Substitutions in a nanobody against a Chitinophaga skermanii protein

The target is a phage integrase SAM-like domain-containing protein from Chitinophaga skermanii.

Target sequence: MHTTIFKEIWQRDIMPLQGTTIKTQTRQLTNEIVAVTGTHLTRISSNHRESSIPYEKFEIVFNELLKNGTITRKQIDTLNKSIHPKIRAASIMMAVFVKVKGTHYIHETGELVWLDSF

Starting nanobody, numbered sequentially rather than by an antibody scheme: QVQLQESGGGLVQAGGSLRLSCAASGSTFIIIGMGWYRQAPGKEREFVAGINLNLDANYADSVKGRFTISRDNDTVYLQMNSLKPEDTAVYYCAAKLFRGGGVVNRETYWGQGTQVTVSS

Predicted starting complex, target first:
Amino acid sequence: MHTTIFKEIWQRDIMPLQGTTIKTQTRQLTNEIVAVTGTHLTRISSNHRESSIPYEKFEIVFNELLKNGTITRKQIDTLNKSIHPKIRAASIMMAVFVKVKGTHYIHETGELVWLDSF
Amino acid sequence: QVQLQESGGGLVQAGGSLRLSCAASGSTFIIIGMGWYRQAPGKEREFVAGINLNLDANYADSVKGRFTISRDNDTVYLQMNSLKPEDTAVYYCAAKLFRGGGVVNRETYWGQGTQVTVSS
Repeated sequence: MHTTIFKEIWQRDIMPLQGTTIKTQTRQLTNEIVAVTGTHLTRISSNHRESSIPYEKFEIVFNELLKNGTITRKQIDTLNKSIHPKIRAASIMMAVFVKVKGTHYIHETGELVWLDSF
Repeated sequence: QVQLQESGGGLVQAGGSLRLSCAASGSTFIIIGMGWYRQAPGKEREFVAGINLNLDANYADSVKGRFTISRDNDTVYLQMNSLKPEDTAVYYCAAKLFRGGGVVNRETYWGQGTQVTVSS
């Protein structure tokens, strides 16, 4: 059930980020999104390093966001360690999720909130 | 605790307009959505319009094109144009709250209601 909805969100809101530049929420560091496929997102960080983040990491984070209604960068980092521990990408993943329709980032607390329809 | 104060109801002729306001007050919450419901005598409370923190609005089919919801911080407005007698109801402000702390507590709070009466 959650897997189906996230594939739709990936296609609708995340895949169109390819070719754009987005900024991390806390430090405002630029990231160039060079590819978004059905299996991964590839970005060039502000340090000019290219890395890829598997779709599955985004999906697990999204499922946690839906389950709790909120998520922080620290919680994303914790989830990243439990799945593919060598891929650490909490800051860029938060920046990507802020672009998903239905989310709202609260700068005062560092929480990303899933808004639900009213 | 959240308190919702509605205003702007009244009596208007068919084809007329009214603007409802609802201000939320309290110190320990984030309002992730605000909206309006209405209830006519002998009927169930029904959704009219809602708006979230990102200002995305949604409407019941019966009011699309005639009503406009807007939000400024913790105050929500409903501009009601081209009013019809079937719009006659008590209009209730609603606010959906998010309380931080890891586990989402999503509670809906209601105003006391404001009467809208549309004469033919």

All structures and binding effects here are computed estimates that experiments would have to confirm.

The first candidate combines Ile32→Met in the binder's CDR1 loop with Ala94→Phe and Arg106→Tyr in CDR3, and predicted binding goes down. In the starting design, Ile32 rests on target Leu115 and Ala94 on target Phe118, while Arg106 forms a salt bridge with target Asp116 and hydrogen bonds to the backbone of Gly69 and Trp114. The candidate has no reliable bound structure. Tyrosine cannot supply arginine's charge and phenylalanine needs far more room than alanine, but the blame cannot be divided. The starting design remains the current lead.

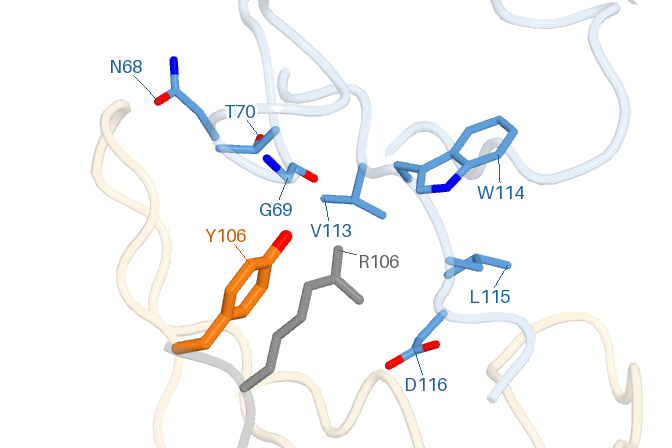
Arg106→Tyr near target Gly69, Trp114 and Asp116, with the old side chain gray, the new one orange and the target blue. Each close-up shows one of several predicted models, with close polar atoms joined by dashes; the text counts only contacts that most of the models share.

According to the model, Gly50→Val in CDR2 likely has no effect on binding. Valine packs against target Phe118, which glycine only grazes, but the binder's Phe47 and Ala94 lose their contacts with that residue. The gain and losses may cancel, and Gly50 stays.

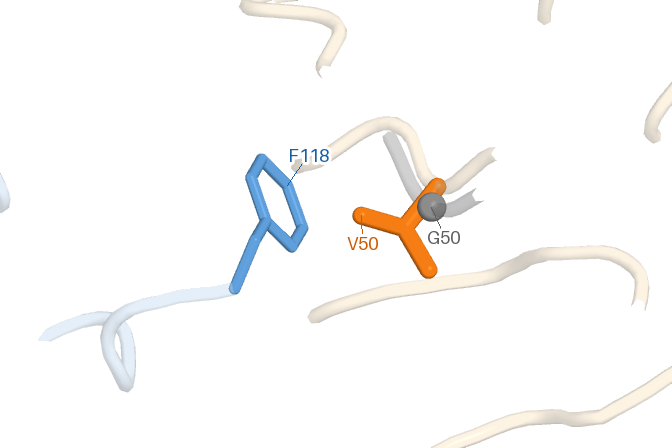
Gly50→Val beside target Phe118.

Carrying Asn54→Arg in CDR2, the nanobody is probably a weaker binder than the current lead. Asn54 hydrogen bonds to target His104 and the backbone of Thr103, and lies against Leu115. With arginine, the model cannot place the binder confidently. A long, charged side chain may be unable to reproduce the geometry of the short amide, so Asn54 is retained.

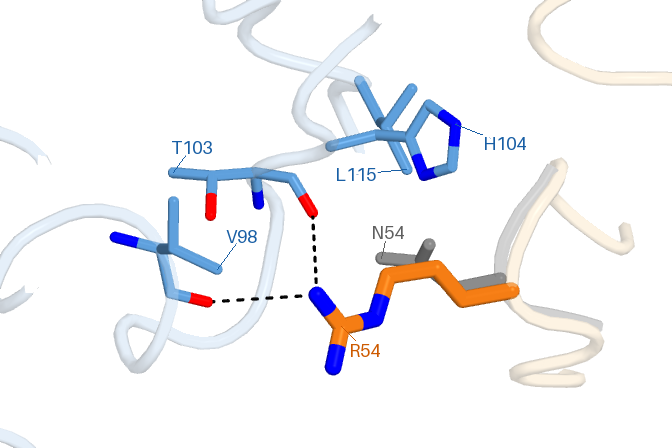
Asn54→Arg near target Thr103, His104 and Leu115.

For Leu97→Glu in CDR3, the prediction is improved binding relative to the current lead. Neither side chain makes a lasting contact with the target, so local contacts do not explain the result. Elsewhere, binder Asn105 gains a hydrogen bond to the backbone of target Asn68, which may reflect an indirect effect on the loop. This candidate becomes the current lead.

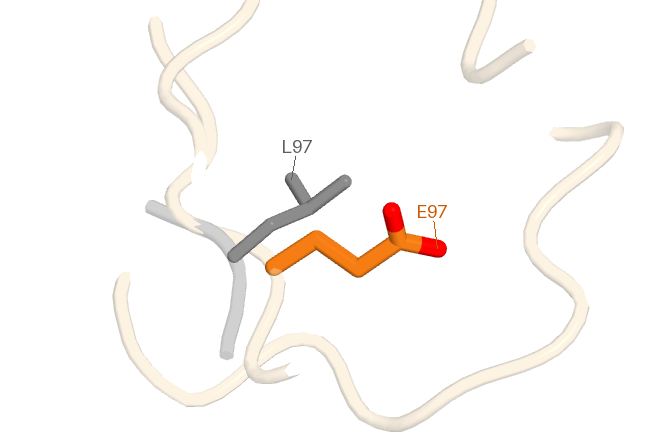
Leu97→Glu, with no target residue close enough to be drawn.

The predicted effect of Leu53→Ile in CDR2 is strongly favorable. Leucine packs against target His104, whereas isoleucine reaches both His104 and Leu115. Binder Asp56 also comes into contact with target Lys101. The two side chains are equally large and similarly hydrophobic, but isoleucine branches closer to the backbone, so a better match of shape is the likely reason. Ile53 joins Glu97 in the current lead.

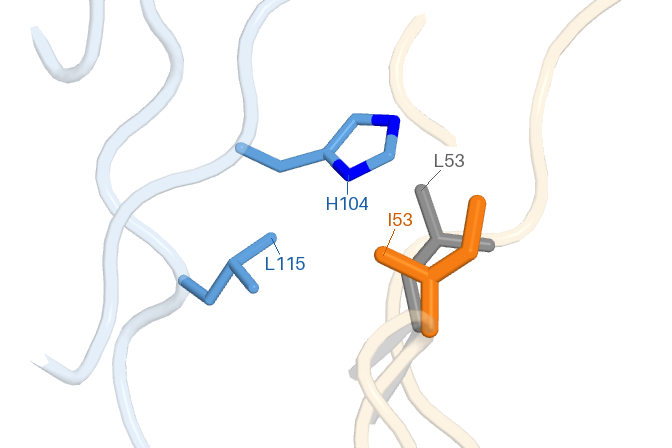
Leu53→Ile beside target His104 and Leu115.

The Asn52→Gly substitution in CDR2 sharply reduces predicted affinity for the target. Asn52 sits against target Leu115, and without its side chain no dependable complex emerges. Glycine both removes packing surface and makes a backbone more flexible, and either could unsettle the loop carrying the binder's Ile53 and Asn54. The current lead is unchanged.

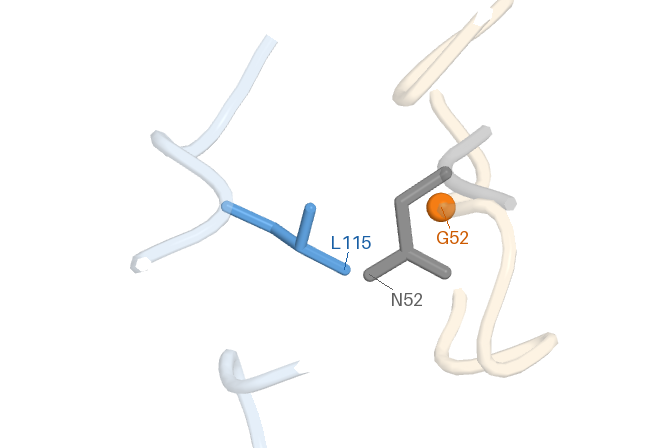
Asn52→Gly beside target Leu115.

With Thr108→Ile in CDR3, predicted binding stays put. Threonine has no consistent target contact at this stage, and isoleucine only brushes target Phe118, while binder Asp56 loses touch with target Lys101. Extra hydrophobic surface presumably earns little when it hardly meets the target. Thr108 stays.

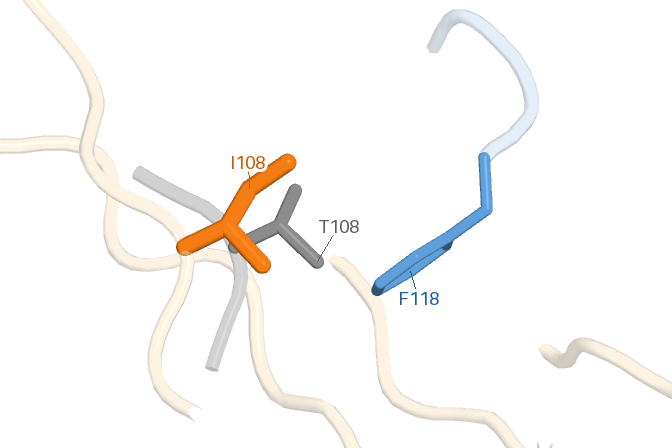
Thr108→Ile near target Phe118.

The model suggests that Gly33→Glu in CDR1 diminishes binding. Where glycine scarcely reaches target Phe118, glutamate packs against Phe118 and Asp116 and hydrogen bonds to the Asp116 backbone. However, binder Asp56 no longer packs on target Lys101, nor binder Arg106 on target Gly69. Placing one negative charge beside another, next to a nonpolar ring, may cost more than the new contacts return. The substitution is dropped.

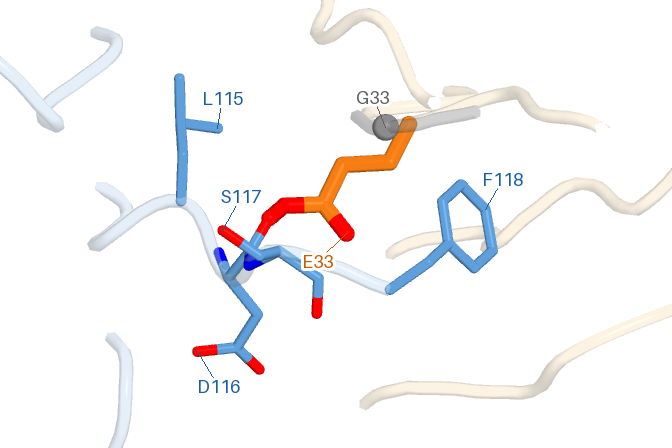
Gly33→Glu among target Leu115, Asp116, Ser117 and Phe118.

Carrying Thr28→Ser and Gly33→Val in CDR1 along with Asn52→Asp in CDR2, the nanobody is probably a stronger binder than the current lead. Position 28 has no steady target contact either way, and Asp52 keeps the packing on target Leu115. Val33 fills space against target Leu115, Ser117 and Phe118 without adding a charge.

Elsewhere, binder Phe29 meets target Ile106, and binder Asn58 and Lys96 gain hydrogen bonds to the backbone of target Phe118 and Asp116, respectively. Binder Asn105 loses its bond to target Asn68, and Arg106 its salt bridge with target Asp116. Valine's packing is a plausible contributor, but no substitution is tested alone here. All three enter the current lead.

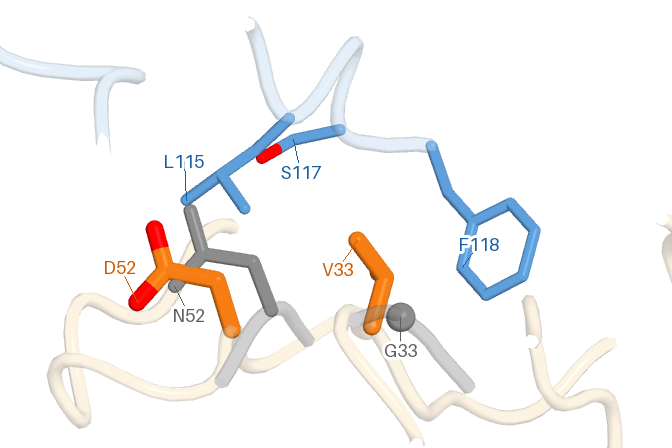
Gly33→Val and Asn52→Asp beside target Leu115, Ser117 and Phe118.

For Asp52→Trp together with the CDR3 substitutions Ala95→Leu and Val103→Gln, the prediction is greatly weakened binding. Tryptophan extends the contact with target Leu115 to His104 and Phe118. Leu95, like alanine, hardly reaches Phe118, and Gln103 gives up valine's contact with target Asn68.

The binder also shifts on the target. Its Phe29 and Ile30 leave target Ile106, its Ile32 moves from target Leu115 to Val113, and its Tyr37 gains a hydrogen bond to the Phe118 backbone. The bulky tryptophan may be displacing CDR1, although the other substitutions could contribute. None is kept.

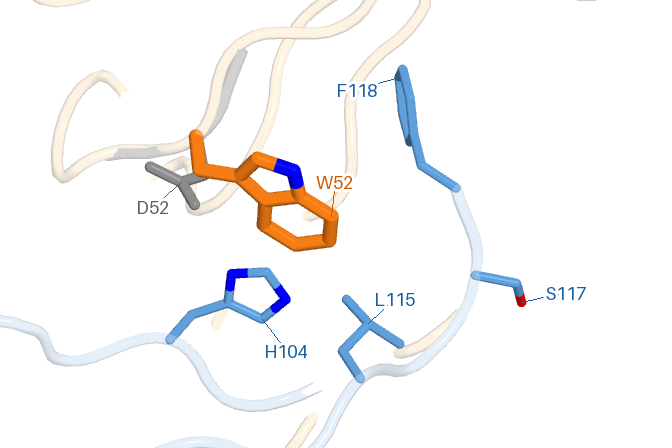
Asp52→Trp near target His104, Leu115 and Phe118, with the old binder laid onto the new pose.

The computed effect of Val33→Glu is strongly unfavorable. Glutamate still touches target Ser117 and Phe118 and adds a hydrogen bond to the Phe118 backbone, but it loses Leu115. Binder Ile32 gains contacts with target His104 and Ile106, and Asp52 bonds to His104. Meanwhile, binder Phe29, Asp52 and Ile53 lose their packing on target Ile106, Leu115 and His104, respectively. Glutamate now compares poorly with both glycine and valine, suggesting that this site dislikes a long, acidic side chain. Val33 stays.

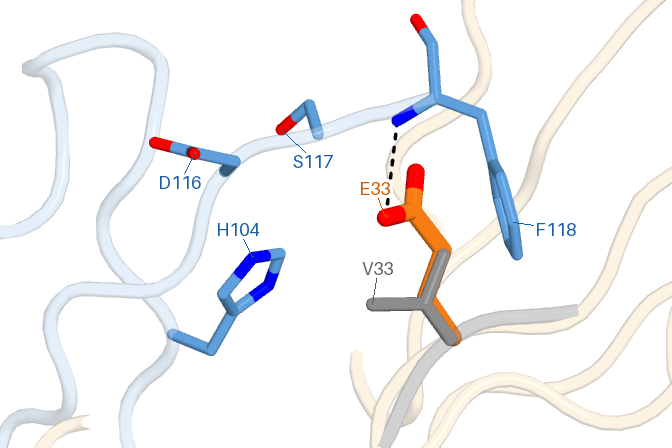
Val33→Glu near target His104, Asp116, Ser117 and Phe118, with the old binder laid onto the new pose.

The CDR3 substitutions Ala94→Tyr, Val103→Asp and Val104→Thr together reduce predicted affinity. Despite its size, tyrosine makes less contact with target Phe118 than alanine does. The polar replacements at 103 and 104 lose the valines' contacts with target Asn68, already faint for Val104.

Around target Phe118, binder Asp52 and Asn58 gain packing and Tyr37 trades packing for a backbone hydrogen bond. Binder Phe29 leaves target Ile106, and Val33 leaves target Ser117. An aromatic ring may fit poorly at 94, though neither candidate with one isolates its effect. The current lead stands.

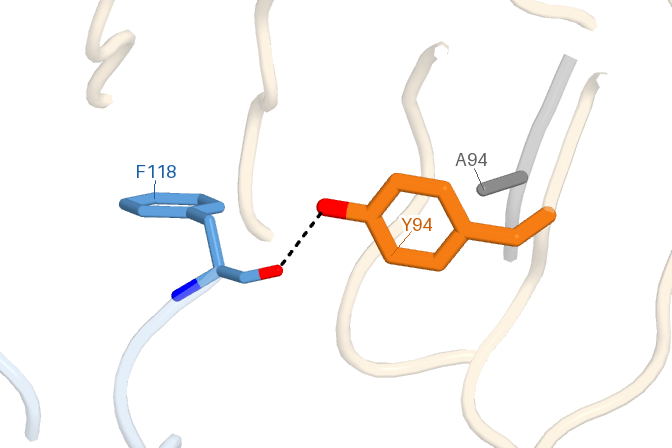
Ala94→Tyr beside target Phe118.

With Asn54→Ser, predicted binding goes down. Serine makes only glancing contact with target Thr103 and His104, losing both of asparagine's hydrogen bonds. Its hydroxyl can form such bonds but probably falls short of these partners. Taken with the arginine result, this suggests that the position needs the reach and geometry of asparagine, which is kept.

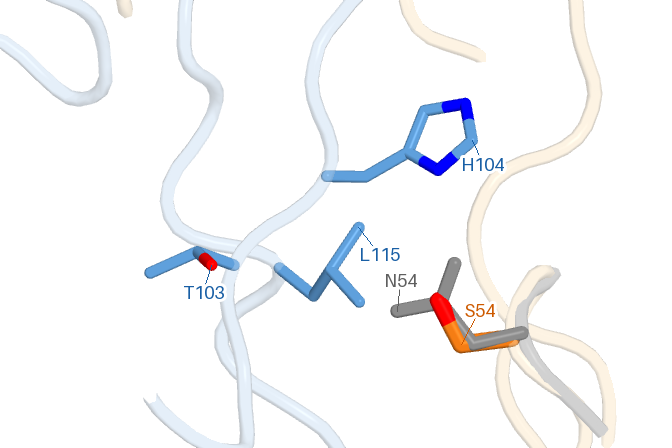
Asn54→Ser near target Thr103, His104 and Leu115.

In the model, Ala57→Thr in CDR2 likely leaves binding about the same. Neither residue engages the target consistently, so the added hydroxyl and methyl groups appear to have nothing to gain there. Ala57 remains.

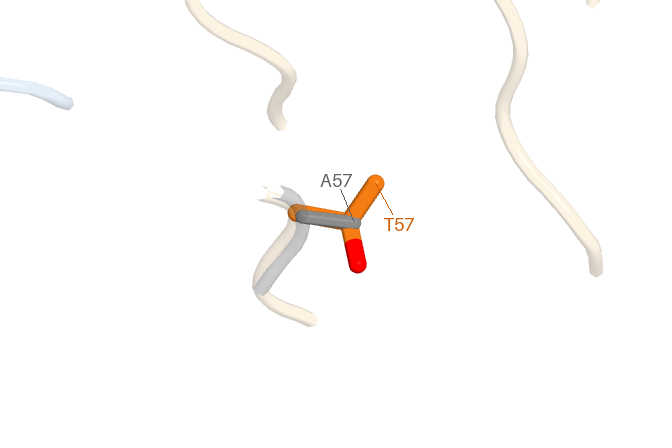
Ala57→Thr, with no target residue close enough to be drawn.

Carrying Gly35→Tyr in CDR1, the nanobody is probably a weaker binder than the current lead. Glycine lies just within reach of target Phe118, whereas tyrosine hydrogen bonds to the backbone of target Ser117. Binder Lys96 and Asn105 gain bonds to the backbone of target Leu115 and Asn68. However, binder Val33 and Tyr37 lose their packing on Phe118, and Asn58 exchanges its hydrogen bond to that residue for packing. The new ring may crowd the space that Phe118 occupies, so Gly35 stays.

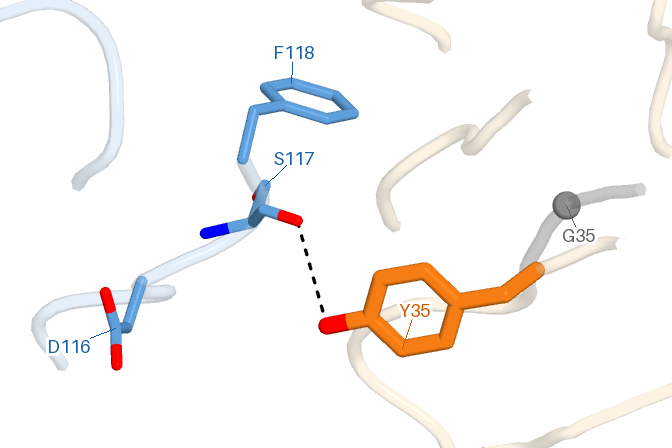
Gly35→Tyr near target Asp116, Ser117 and Phe118.

For Asn58→Val in CDR2, the prediction is much weaker binding. Asparagine hydrogen bonds to the backbone of Phe118, the last residue of the target chain as modelled. Valine's side chain cannot form that bond and has no lasting target contact. Binder Phe29 and Thr108 also lose target Ile106 and Phe118, respectively, although Asn105 regains its bond to target Asn68. The amide probably helps anchor the end of the chain, and it is retained.

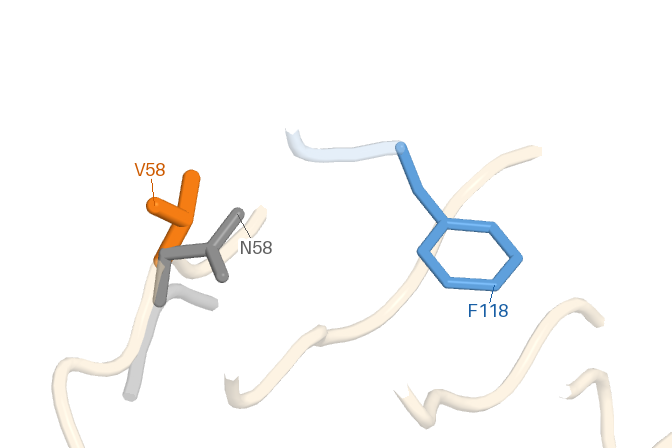
Asn58→Val beside target Phe118.

The combined predicted effect of Ile32→Tyr, Ala95→Met and Lys96→His is strongly unfavorable. In the current lead, Ile32 packs on target Leu115 and Ala95 skims target Phe118. Lys96 lies against Phe118 while forming both a salt bridge and a backbone hydrogen bond with target Asp116. The candidate yields no trustworthy bound structure. Histidine is shorter than lysine and mostly uncharged at neutral pH, so it would probably lose the salt bridge, but the two bulkier replacements could also interfere. None is carried forward.

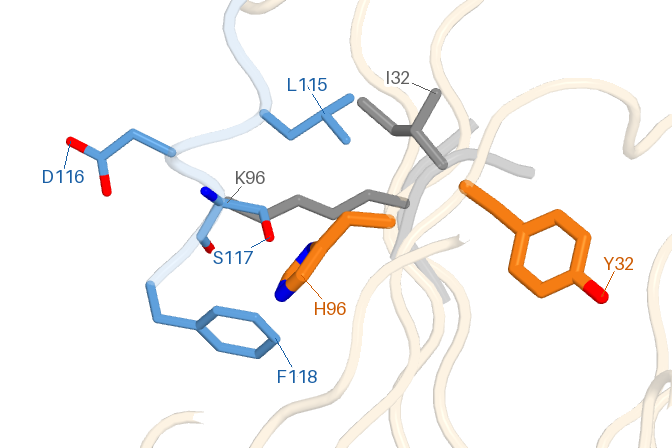
Lys96→His and Ile32→Tyr near target Leu115, Asp116, Ser117 and Phe118.

The best design overall carries Thr28→Ser, Gly33→Val, Asn52→Asp, Leu53→Ile and Leu97→Glu. It is predicted to bind far better than the starting nanobody, with moderate confidence in the modelled interface.

Final sequence: QVQLQESGGGLVQAGGSLRLSCAASGSSFIIIVMGWYRQAPGKEREFVAGIDINLDANYADSVKGRFTISRDNDTVYLQMNSLKPEDTAVYYCAAKEFRGGGVVNRETYWGQGTQVTVSS

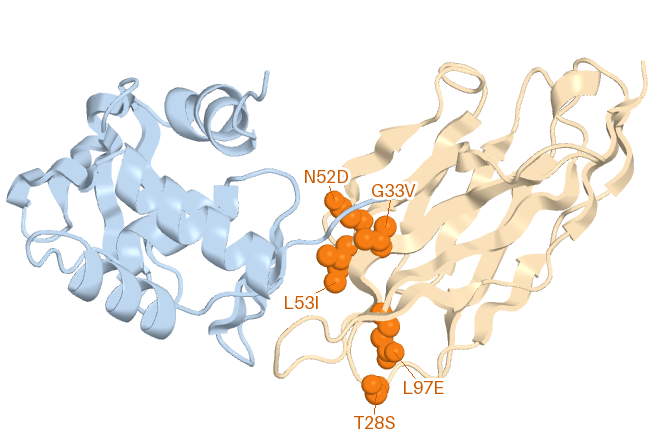
The whole final complex, with the target pale blue, the binder pale orange and side chains that differ from the start as orange spheres.

The predictions favor a binder that fits closely around the target's tail, from Leu115 to Phe118. Binder Ile32, Val33, Asp52 and Ile53 cover Leu115, while Val33, Tyr37, Phe47, Ala94, Lys96 and Thr108 surround Phe118. Compact, branched hydrophobic side chains suit positions 33 and 53, and a modest polar one suits 52. On the neighboring strands, binder Phe29, Ile30 and Phe98 supply hydrophobic packing against target Ile106, with Phe98 also reaching Glu111 and Val113, although these positions are never varied.

The favored polar groups have specific partners. Asparagine at 54 bonds to target Thr103 and His104, and asparagine at 58 to the Phe118 backbone. Positively charged Lys96 pairs with target Asp116, and Arg106 bonds to the backbone of target Gly69 and Trp114, though those two are only changed in combinations. Glutamate is preferred over leucine at 97 without a steady target contact.

The predictions argue against glutamate at 33, tyrosine at 35, glycine at 52, arginine or serine at 54 and valine at 58. Bulkier side chains at 32, 52, 94 and 95 also warrant caution, on the weaker evidence of combined substitutions. Around this target's tail, a new contact is expected to help most when it leaves the existing packing and hydrogen bonds in place.